# Substitutions in a nanobody against a Clostridium acetyltransferase

Target, a Clostridium acetyltransferase (possibly a single domain): MAEIKEGNHKFYIGADEDNIKAVVTYMDSGENNIILDHTFVSPELRGKNIGQQLVKRVVDFARQHNKKIIPQCWFAEEEFVSHKEYEDVWFK

Starting nanobody, numbered sequentially along the chain: QVQLVESGGGLVQVGGSLRLSCVVSGSVKNVVFVGWYRQAPGKRREMVADISRSGYTDYAGSVKGRFTISRDNAKKTSYLQMNNVKPEDTGVYYCRLLSSDSYWGQGTQVTVSS

The predicted pose of the binder on its target:
Amino acid sequence: MAEIKEGNHKFYIGADEDNIKAVVTYMDSGENNIILDHTFVSPELRGKNIGQQLVKRVVDFARQHNKKIIPQCWFAEEEFVSHKEYEDVWFK
Amino acid sequence: QVQLVESGGGLVQVGGSLRLSCVVSGSVKNVVFVGWYRQAPGKRREMVADISRSGYTDYAGSVKGRFTISRDNAKKTSYLQMNNVKPEDTGVYYCRLLSSDSYWGQGTQVTVSS
Repeated sequence: MAEIKEGNHKFYIGADEDNIKAVVTYMDSGENNIILDHTFVSPELRGKNIGQQLVKRVVDFARQHNKKIIPQCWFAEEEFVSHKEYEDVWFK
Repeated sequence: QVQLVESGGGLVQVGGSLRLSCVVSGSVKNVVFVGWYRQAPGKRREMVADISRSGYTDYAGSVKGRFTISRDNAKKTSYLQMNNVKPEDTGVYYCRLLSSDSYWGQGTQVTVSS
């Protein structure tokens, strides 16, 4: 499994924040919500469930901080639809 | 050091078209994506479109088929072509660049009128 690192309003895979290969970003939405606004996976990492792992990392973060997630990118929306276990953090 | 400046906003009639531009000044290494976001009065800021360094694009469902994001790397500029605009497209449009950090522009107002 690739190591997912925490950055400023993001979780990423890469040597450091200047060398990102895959990333999920979020924005604050008030005190209790975050907007999952973008996922990116480099072509060489595609087909390896990296996007799914990044979304899960945001879900874990939201649970730890008592936040709800507003998915605003196509990939994240599909992940929330297909993963009933994410319902606890899904802001509808 | 790094600055993003939006332009091209203004008043546009329902069904009309408008092109927004975002020029990046300064040195930015390893750009991951550039994108456009918008915020209507009383609403949260939302993603509209983005384009990765590999050229892949993504769009909010509400703008698919009407808006097109593109970029010109030689000019360090991204564009949002807004076609067939609707009243709900009214808001402040921000460009964003993600590299090691996120950079945001100051915003440009788009107002759709009948």

Every structure and binding outcome described here was computed, and none was measured.

## Alanine in place of Tyr56, glutamine in place of Ser100

Carrying alanine at CDR2 position 56 and glutamine at CDR3 position 100, the binder was predicted to attach about as firmly as the starting design, which remained the incumbent. Alanine lost the tyrosine's packing against target Arg46. Glutamine kept the backbone hydrogen bond to target Lys10 and the contact with Glu17, but no longer engaged Asp18. The lost contacts seemed dispensable, although opposing effects could have cancelled.

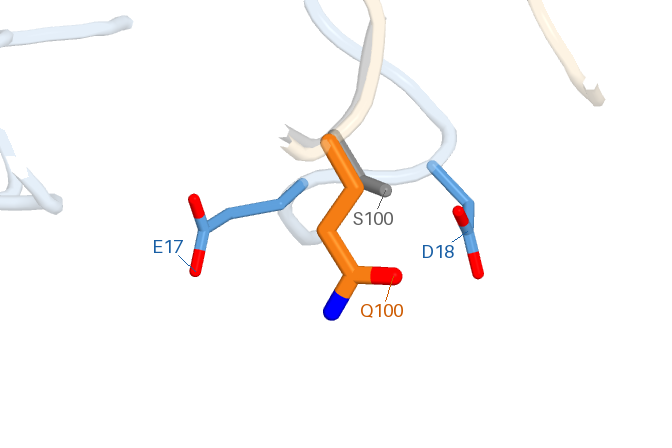
Glutamine in place of Ser100 near target Glu17 and Asp18, with the old side chain gray, the new one orange and target residues blue. Here and below, any dashes link polar atoms that lie close in one sampled model; the text goes by what most predictions agree on, which may be fewer bonds.

## Valine in place of Phe33

With valine at this CDR1 position, the binder was expected to associate less readily than the incumbent. Phe33 had rested against target His38, whereas the variant could not be placed reliably on the target. A short, branched side chain probably could not replace the ring's broad surface.

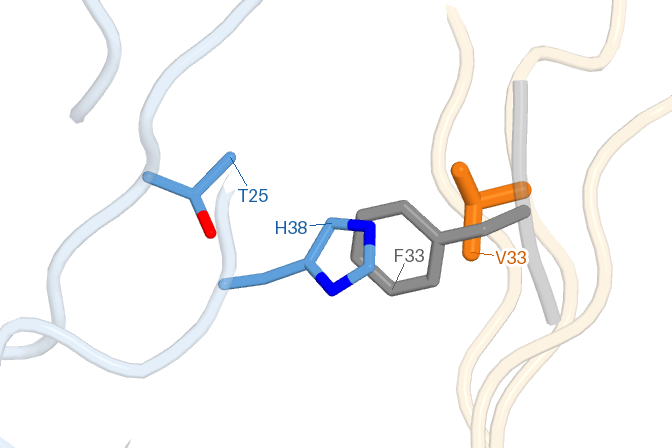
Valine in place of Phe33, with target Thr25 and His38.

## Arginine in place of Ser99

Weaker binding was computed for arginine at this CDR3 position. The serine had only grazed target Glu17 and Ile20, and the variant had no dependable binding geometry. Any attraction to Glu17 may have been outweighed by the difficulty of accommodating a long side chain.

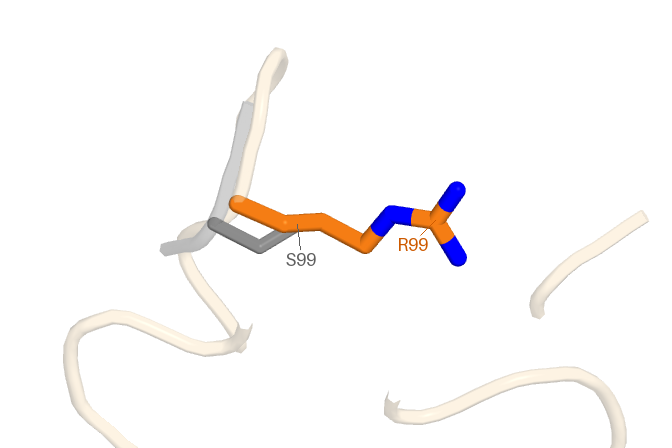
Arginine in place of Ser99, with no target residue close enough to be drawn.

## Asparagine in place of Phe33

Asparagine at position 33 was a probable impairment in the predictions. As with valine, the modelled complex was uncertain, suggesting that a small polar amide was no replacement for the ring against target His38.

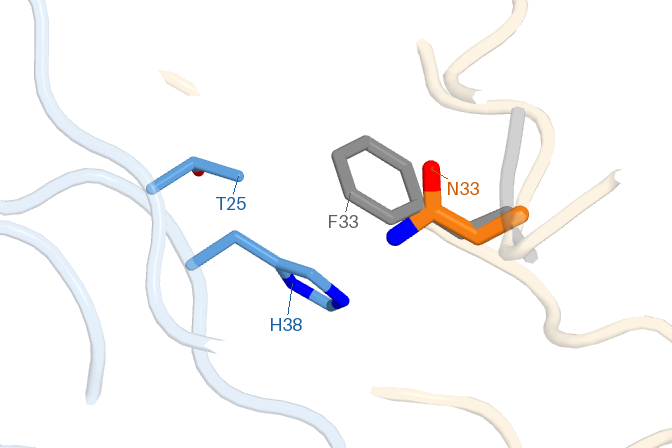
Asparagine in place of Phe33, with target Thr25 and His38.

## Isoleucine in place of Val32, alanine in place of Ser54

These substitutions, in CDR1 and CDR2 respectively, left the binder's predicted hold about as it was, and neither was kept. Isoleucine covered target Ile20 and Phe40 as valine had, consistent with a hydrophobic patch that accepted either. Alanine gave up the serine's marginal contacts with target Phe40 and Pro43, and binder Leu98 lost its packing on target Val23.

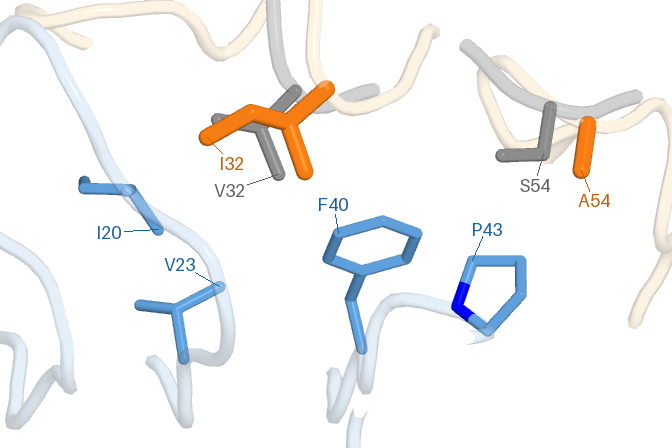
Isoleucine in place of Val32 and alanine in place of Ser54, with target Ile20, Val23, Phe40 and Pro43.

## Asparagine in place of Ser54

The variant with asparagine at position 54 showed better predicted binding and became the incumbent. Like serine, asparagine only brushed target Phe40 and Pro43, while binder Leu98 ceased to pack against target Val23 and Thr25. The contacts did not explain the gain.

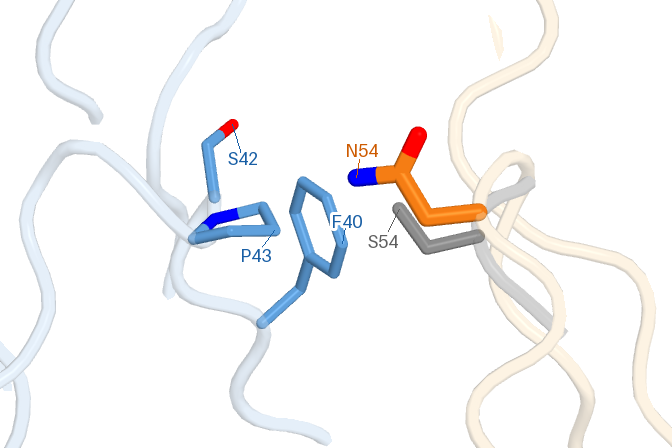
Asparagine in place of Ser54, with target Phe40, Ser42 and Pro43.

## Serine in place of Arg53, lysine in place of Asn54

With both CDR2 substitutions, the binder was predicted to attach less firmly than the Asn54 incumbent. Serine lost the arginine's hydrogen bond to the backbone of target Ile20, presumably for lack of reach. Lysine exchanged slight contacts with target Phe40 and Pro43 for an equally slight one with Glu44. The trial could not apportion the cost between them.

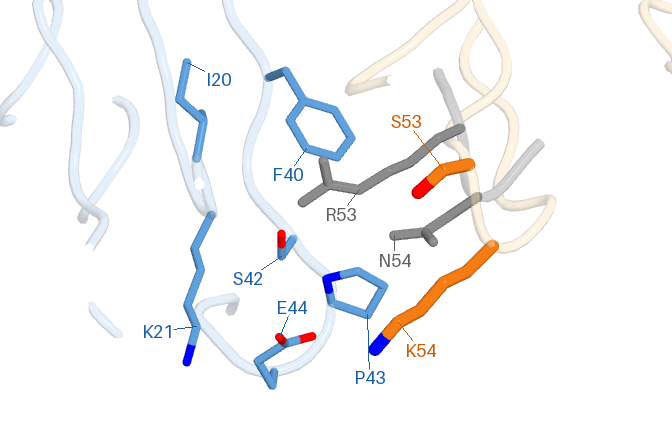
Serine in place of Arg53 and lysine in place of Asn54, with target Ile20, Lys21, Phe40, Ser42, Pro43 and Glu44.

## Tyrosine in place of Ser99

The tyrosine variant was expected to associate far less readily than the incumbent. Ser99 had lain at the fringe of target Lys10, Glu17 and Ile20, and replacing it left no credible bound arrangement. Together with the arginine trial, this suggested that the loop tolerated little bulk here.

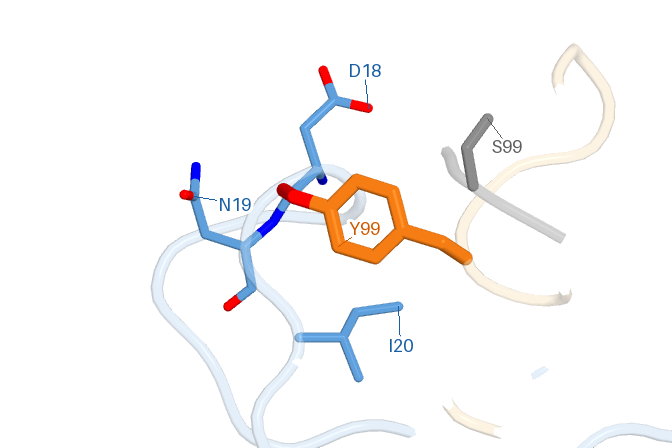
Tyrosine in place of Ser99, with target Asp18, Asn19 and Ile20.

## Arginine in place of Leu98

Much weaker binding was computed for arginine at this CDR3 position. The leucine had made only light contact with target Lys10 and Thr25, yet the variant could not be positioned with confidence. A longer, positive side chain near Lys10 may have caused crowding or repulsion.

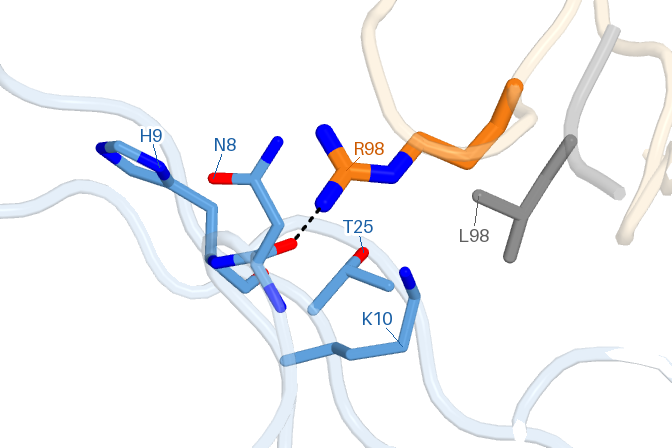
Arginine in place of Leu98, with target Asn8, His9, Lys10 and Thr25.

## Tryptophan in place of Arg96, leucine in place of Asp101

This CDR3 pair amounted to a large predicted impairment, with no reliable model of the complex. Arg96 had formed a salt bridge with target Asp37, which tryptophan cannot make, whereas Asp101 had scarcely reached target Asn8. Losing the salt bridge was the likelier cause, but neither substitution was tested alone.

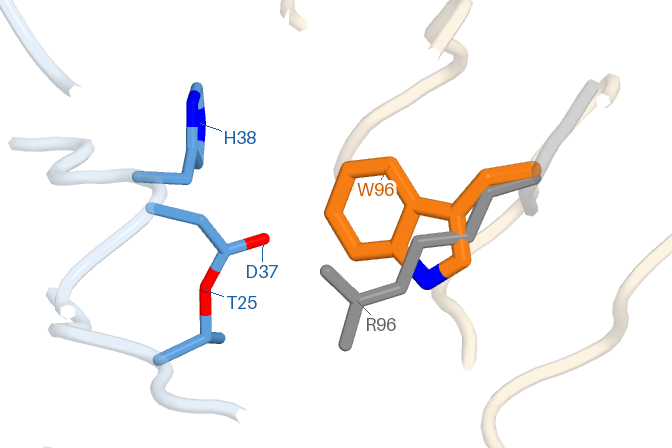
Tryptophan in place of Arg96, with the variant laid onto the earlier design's pose beside target Thr25, Asp37 and His38.

## Glutamate in place of Ser52

Glutamate at this CDR2 position left the predicted hold much tighter, and it joined Asn54 in the new incumbent. Serine had packed only against target Phe40, while the longer side chain also reached His38. Binder Leu98 regained target Val23, and binder Asn30 stopped packing against target Asp18. Wider coverage or a negative charge in the vicinity of target Arg46 may have helped, although no salt bridge appeared.

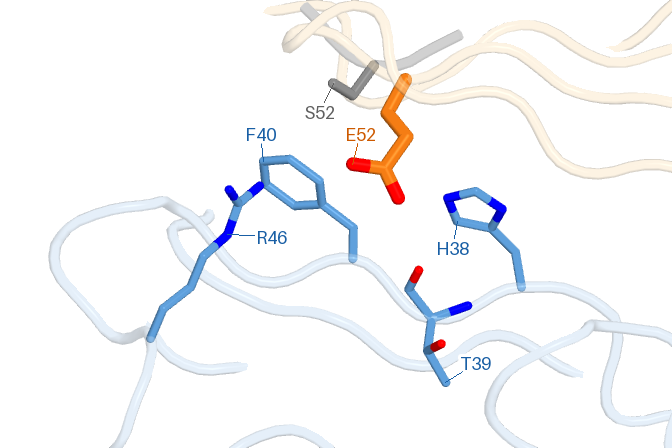
Glutamate in place of Ser52, with target His38, Thr39, Phe40 and Arg46.

## Tryptophan in place of Phe33

The tryptophan variant showed poorer predicted binding than the Glu52 incumbent. Its ring lay against target Thr25 and His38, as phenylalanine's had in that design, but binder Asn54 lost contact with target Pro43. The extra bulk may have shifted the binder without providing a new partner.

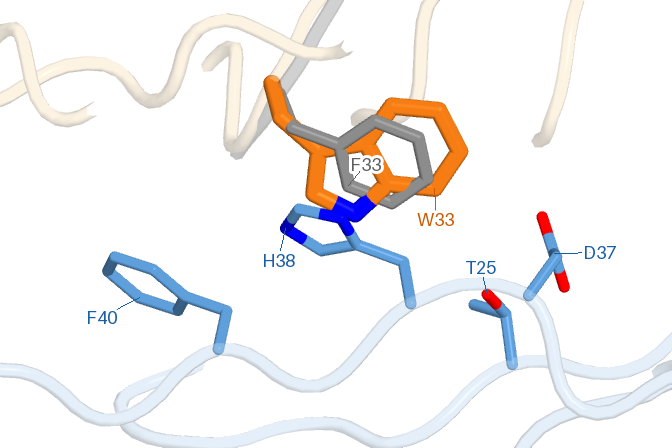
Tryptophan in place of Phe33, with target Thr25, Asp37, His38 and Phe40.

## Tyrosine in place of Phe33

Carrying tyrosine at position 33, the binder was predicted to attach less firmly. The ring stayed against target His38, and a hydrogen bond replaced the packing on Thr25, but binder Asn54 again lost target Pro43. The bond apparently did not repay the cost of accommodating a hydroxyl. Smaller and larger side chains had now all fallen short of phenylalanine, implying a closely fitted site.

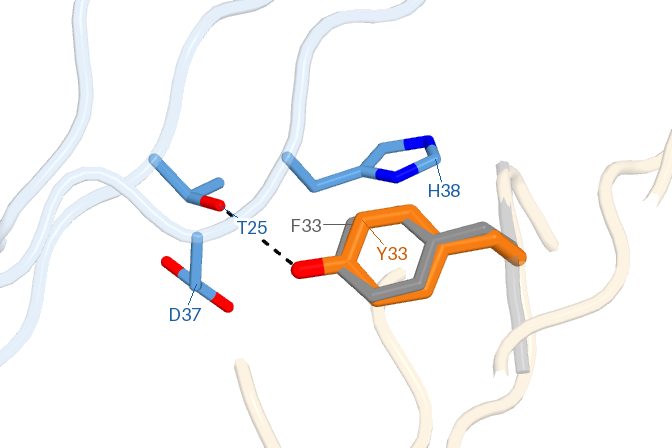
Tyrosine in place of Phe33, with target Thr25, Asp37 and His38.

## Proline in place of Ser100

The proline variant was expected to associate less readily than the incumbent. It retained the backbone hydrogen bond to target Lys10 and the packing on Glu17, but lost Asp18. Binder Leu98 gained target Thr25, while binder Val32 lost target Ile20 and binder Asp101 approached the like-charged target Glu17. Because the glutamine-containing variant had lost Asp18 without evident cost, proline's constraint on the loop was a more plausible explanation.

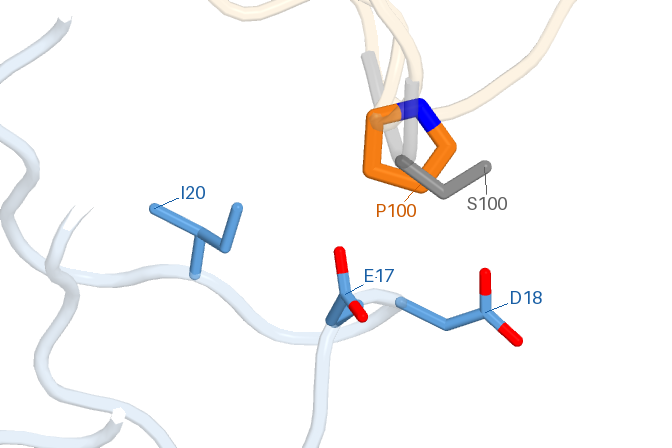
Proline in place of Ser100, with target Glu17, Asp18 and Ile20.

## Aspartate in place of Glu52, glutamate in place of Tyr56

Tighter binding was computed for this CDR2 pair, and both substitutions were carried forward. Aspartate kept the packing against target Phe40 but gave up His38. Glutamate at position 56 formed a salt bridge with target Arg46, which the tyrosine had only skimmed in the incumbent. That charge pairing was a plausible contributor, although this trial did not separate the two changes.

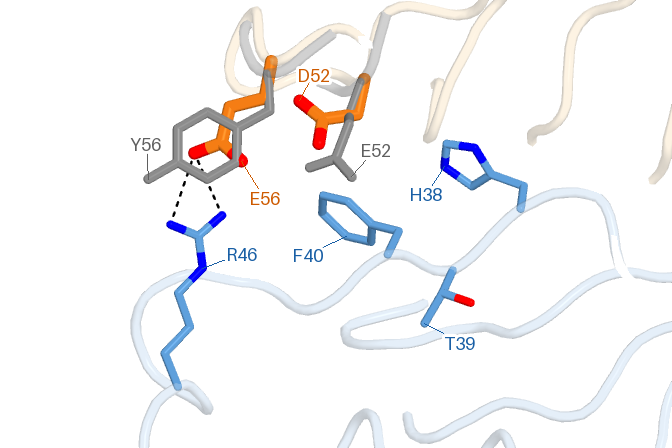
Aspartate in place of Glu52 and glutamate in place of Tyr56, with target His38, Thr39, Phe40 and Arg46.

## Glutamate in place of Asp52

Restoring glutamate at position 52 was a probable impairment in the predictions, and aspartate stayed. Glutamate kept the contact with target Phe40 and both packed against and hydrogen-bonded to His38, but binder Asn54 lost target Pro43. With Glu56 present, the shorter acid was thus preferred despite making fewer contacts, perhaps because it let CDR2 sit more comfortably.

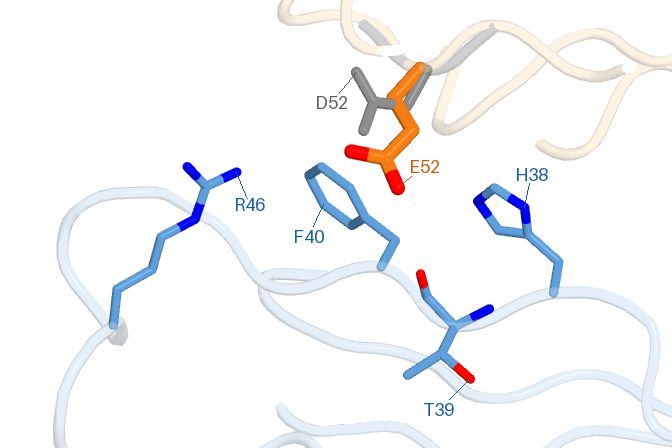
Glutamate in place of Asp52, with target His38, Thr39, Phe40 and Arg46.

## Overall best design and the target's preferences

The best design carried aspartate in place of Ser52, asparagine in place of Ser54 and glutamate in place of Tyr56, all in CDR2. It was predicted to bind far better than the starting nanobody, with a confidently modelled interface.

Final sequence: QVQLVESGGGLVQVGGSLRLSCVVSGSVKNVVFVGWYRQAPGKRREMVADIDRNGETDYAGSVKGRFTISRDNAKKTSYLQMNNVKPEDTGVYYCRLLSSDSYWGQGTQVTVSS

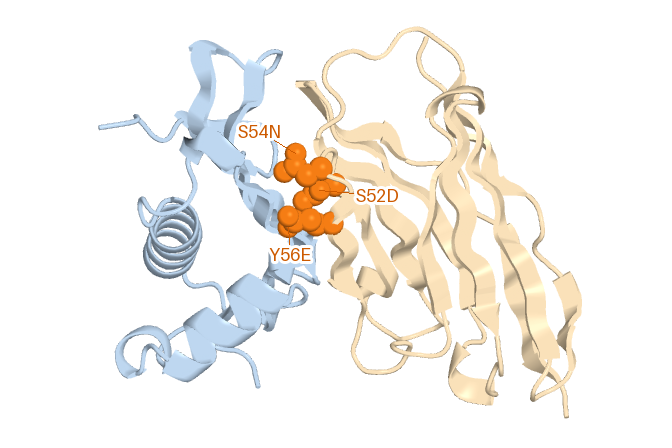
The whole final complex, with the target pale blue, the binder pale orange and side chains that differ from the start as orange spheres.

In CDR2, the predictions favored an acid at position 52 against target Phe40, specifically aspartate when Glu56 was paired with target Arg46, and asparagine at 54 beside target Pro43. They also supported keeping Arg53, which bonded to the backbone of target Ile20, and Arg96, which paired with target Asp37, although each was replaced only alongside another substitution.

For packing, they favored phenylalanine at binder position 33 against target Thr25 and His38, valine or isoleucine at 32 over target Ile20 and Phe40, and leucine at 98 near target Val23.

Other binder contacts went untested. Framework Tyr37 and Trp104 covered target Met27, Tyr37 also bonded to target Asp37, and Arg44 lay against target Ile35 and Ile70. Binder Asn30, Met47, Asp50 and Asp58 hydrogen-bonded to target Asp18, Gln72, His38 and Trp74, respectively.

The predictions disfavored all tested replacements of binder Phe33, arginine at 98, bulky residues at 99 and proline at 100. They favored a well-fitting side chain over one that merely added a hydrogen bond.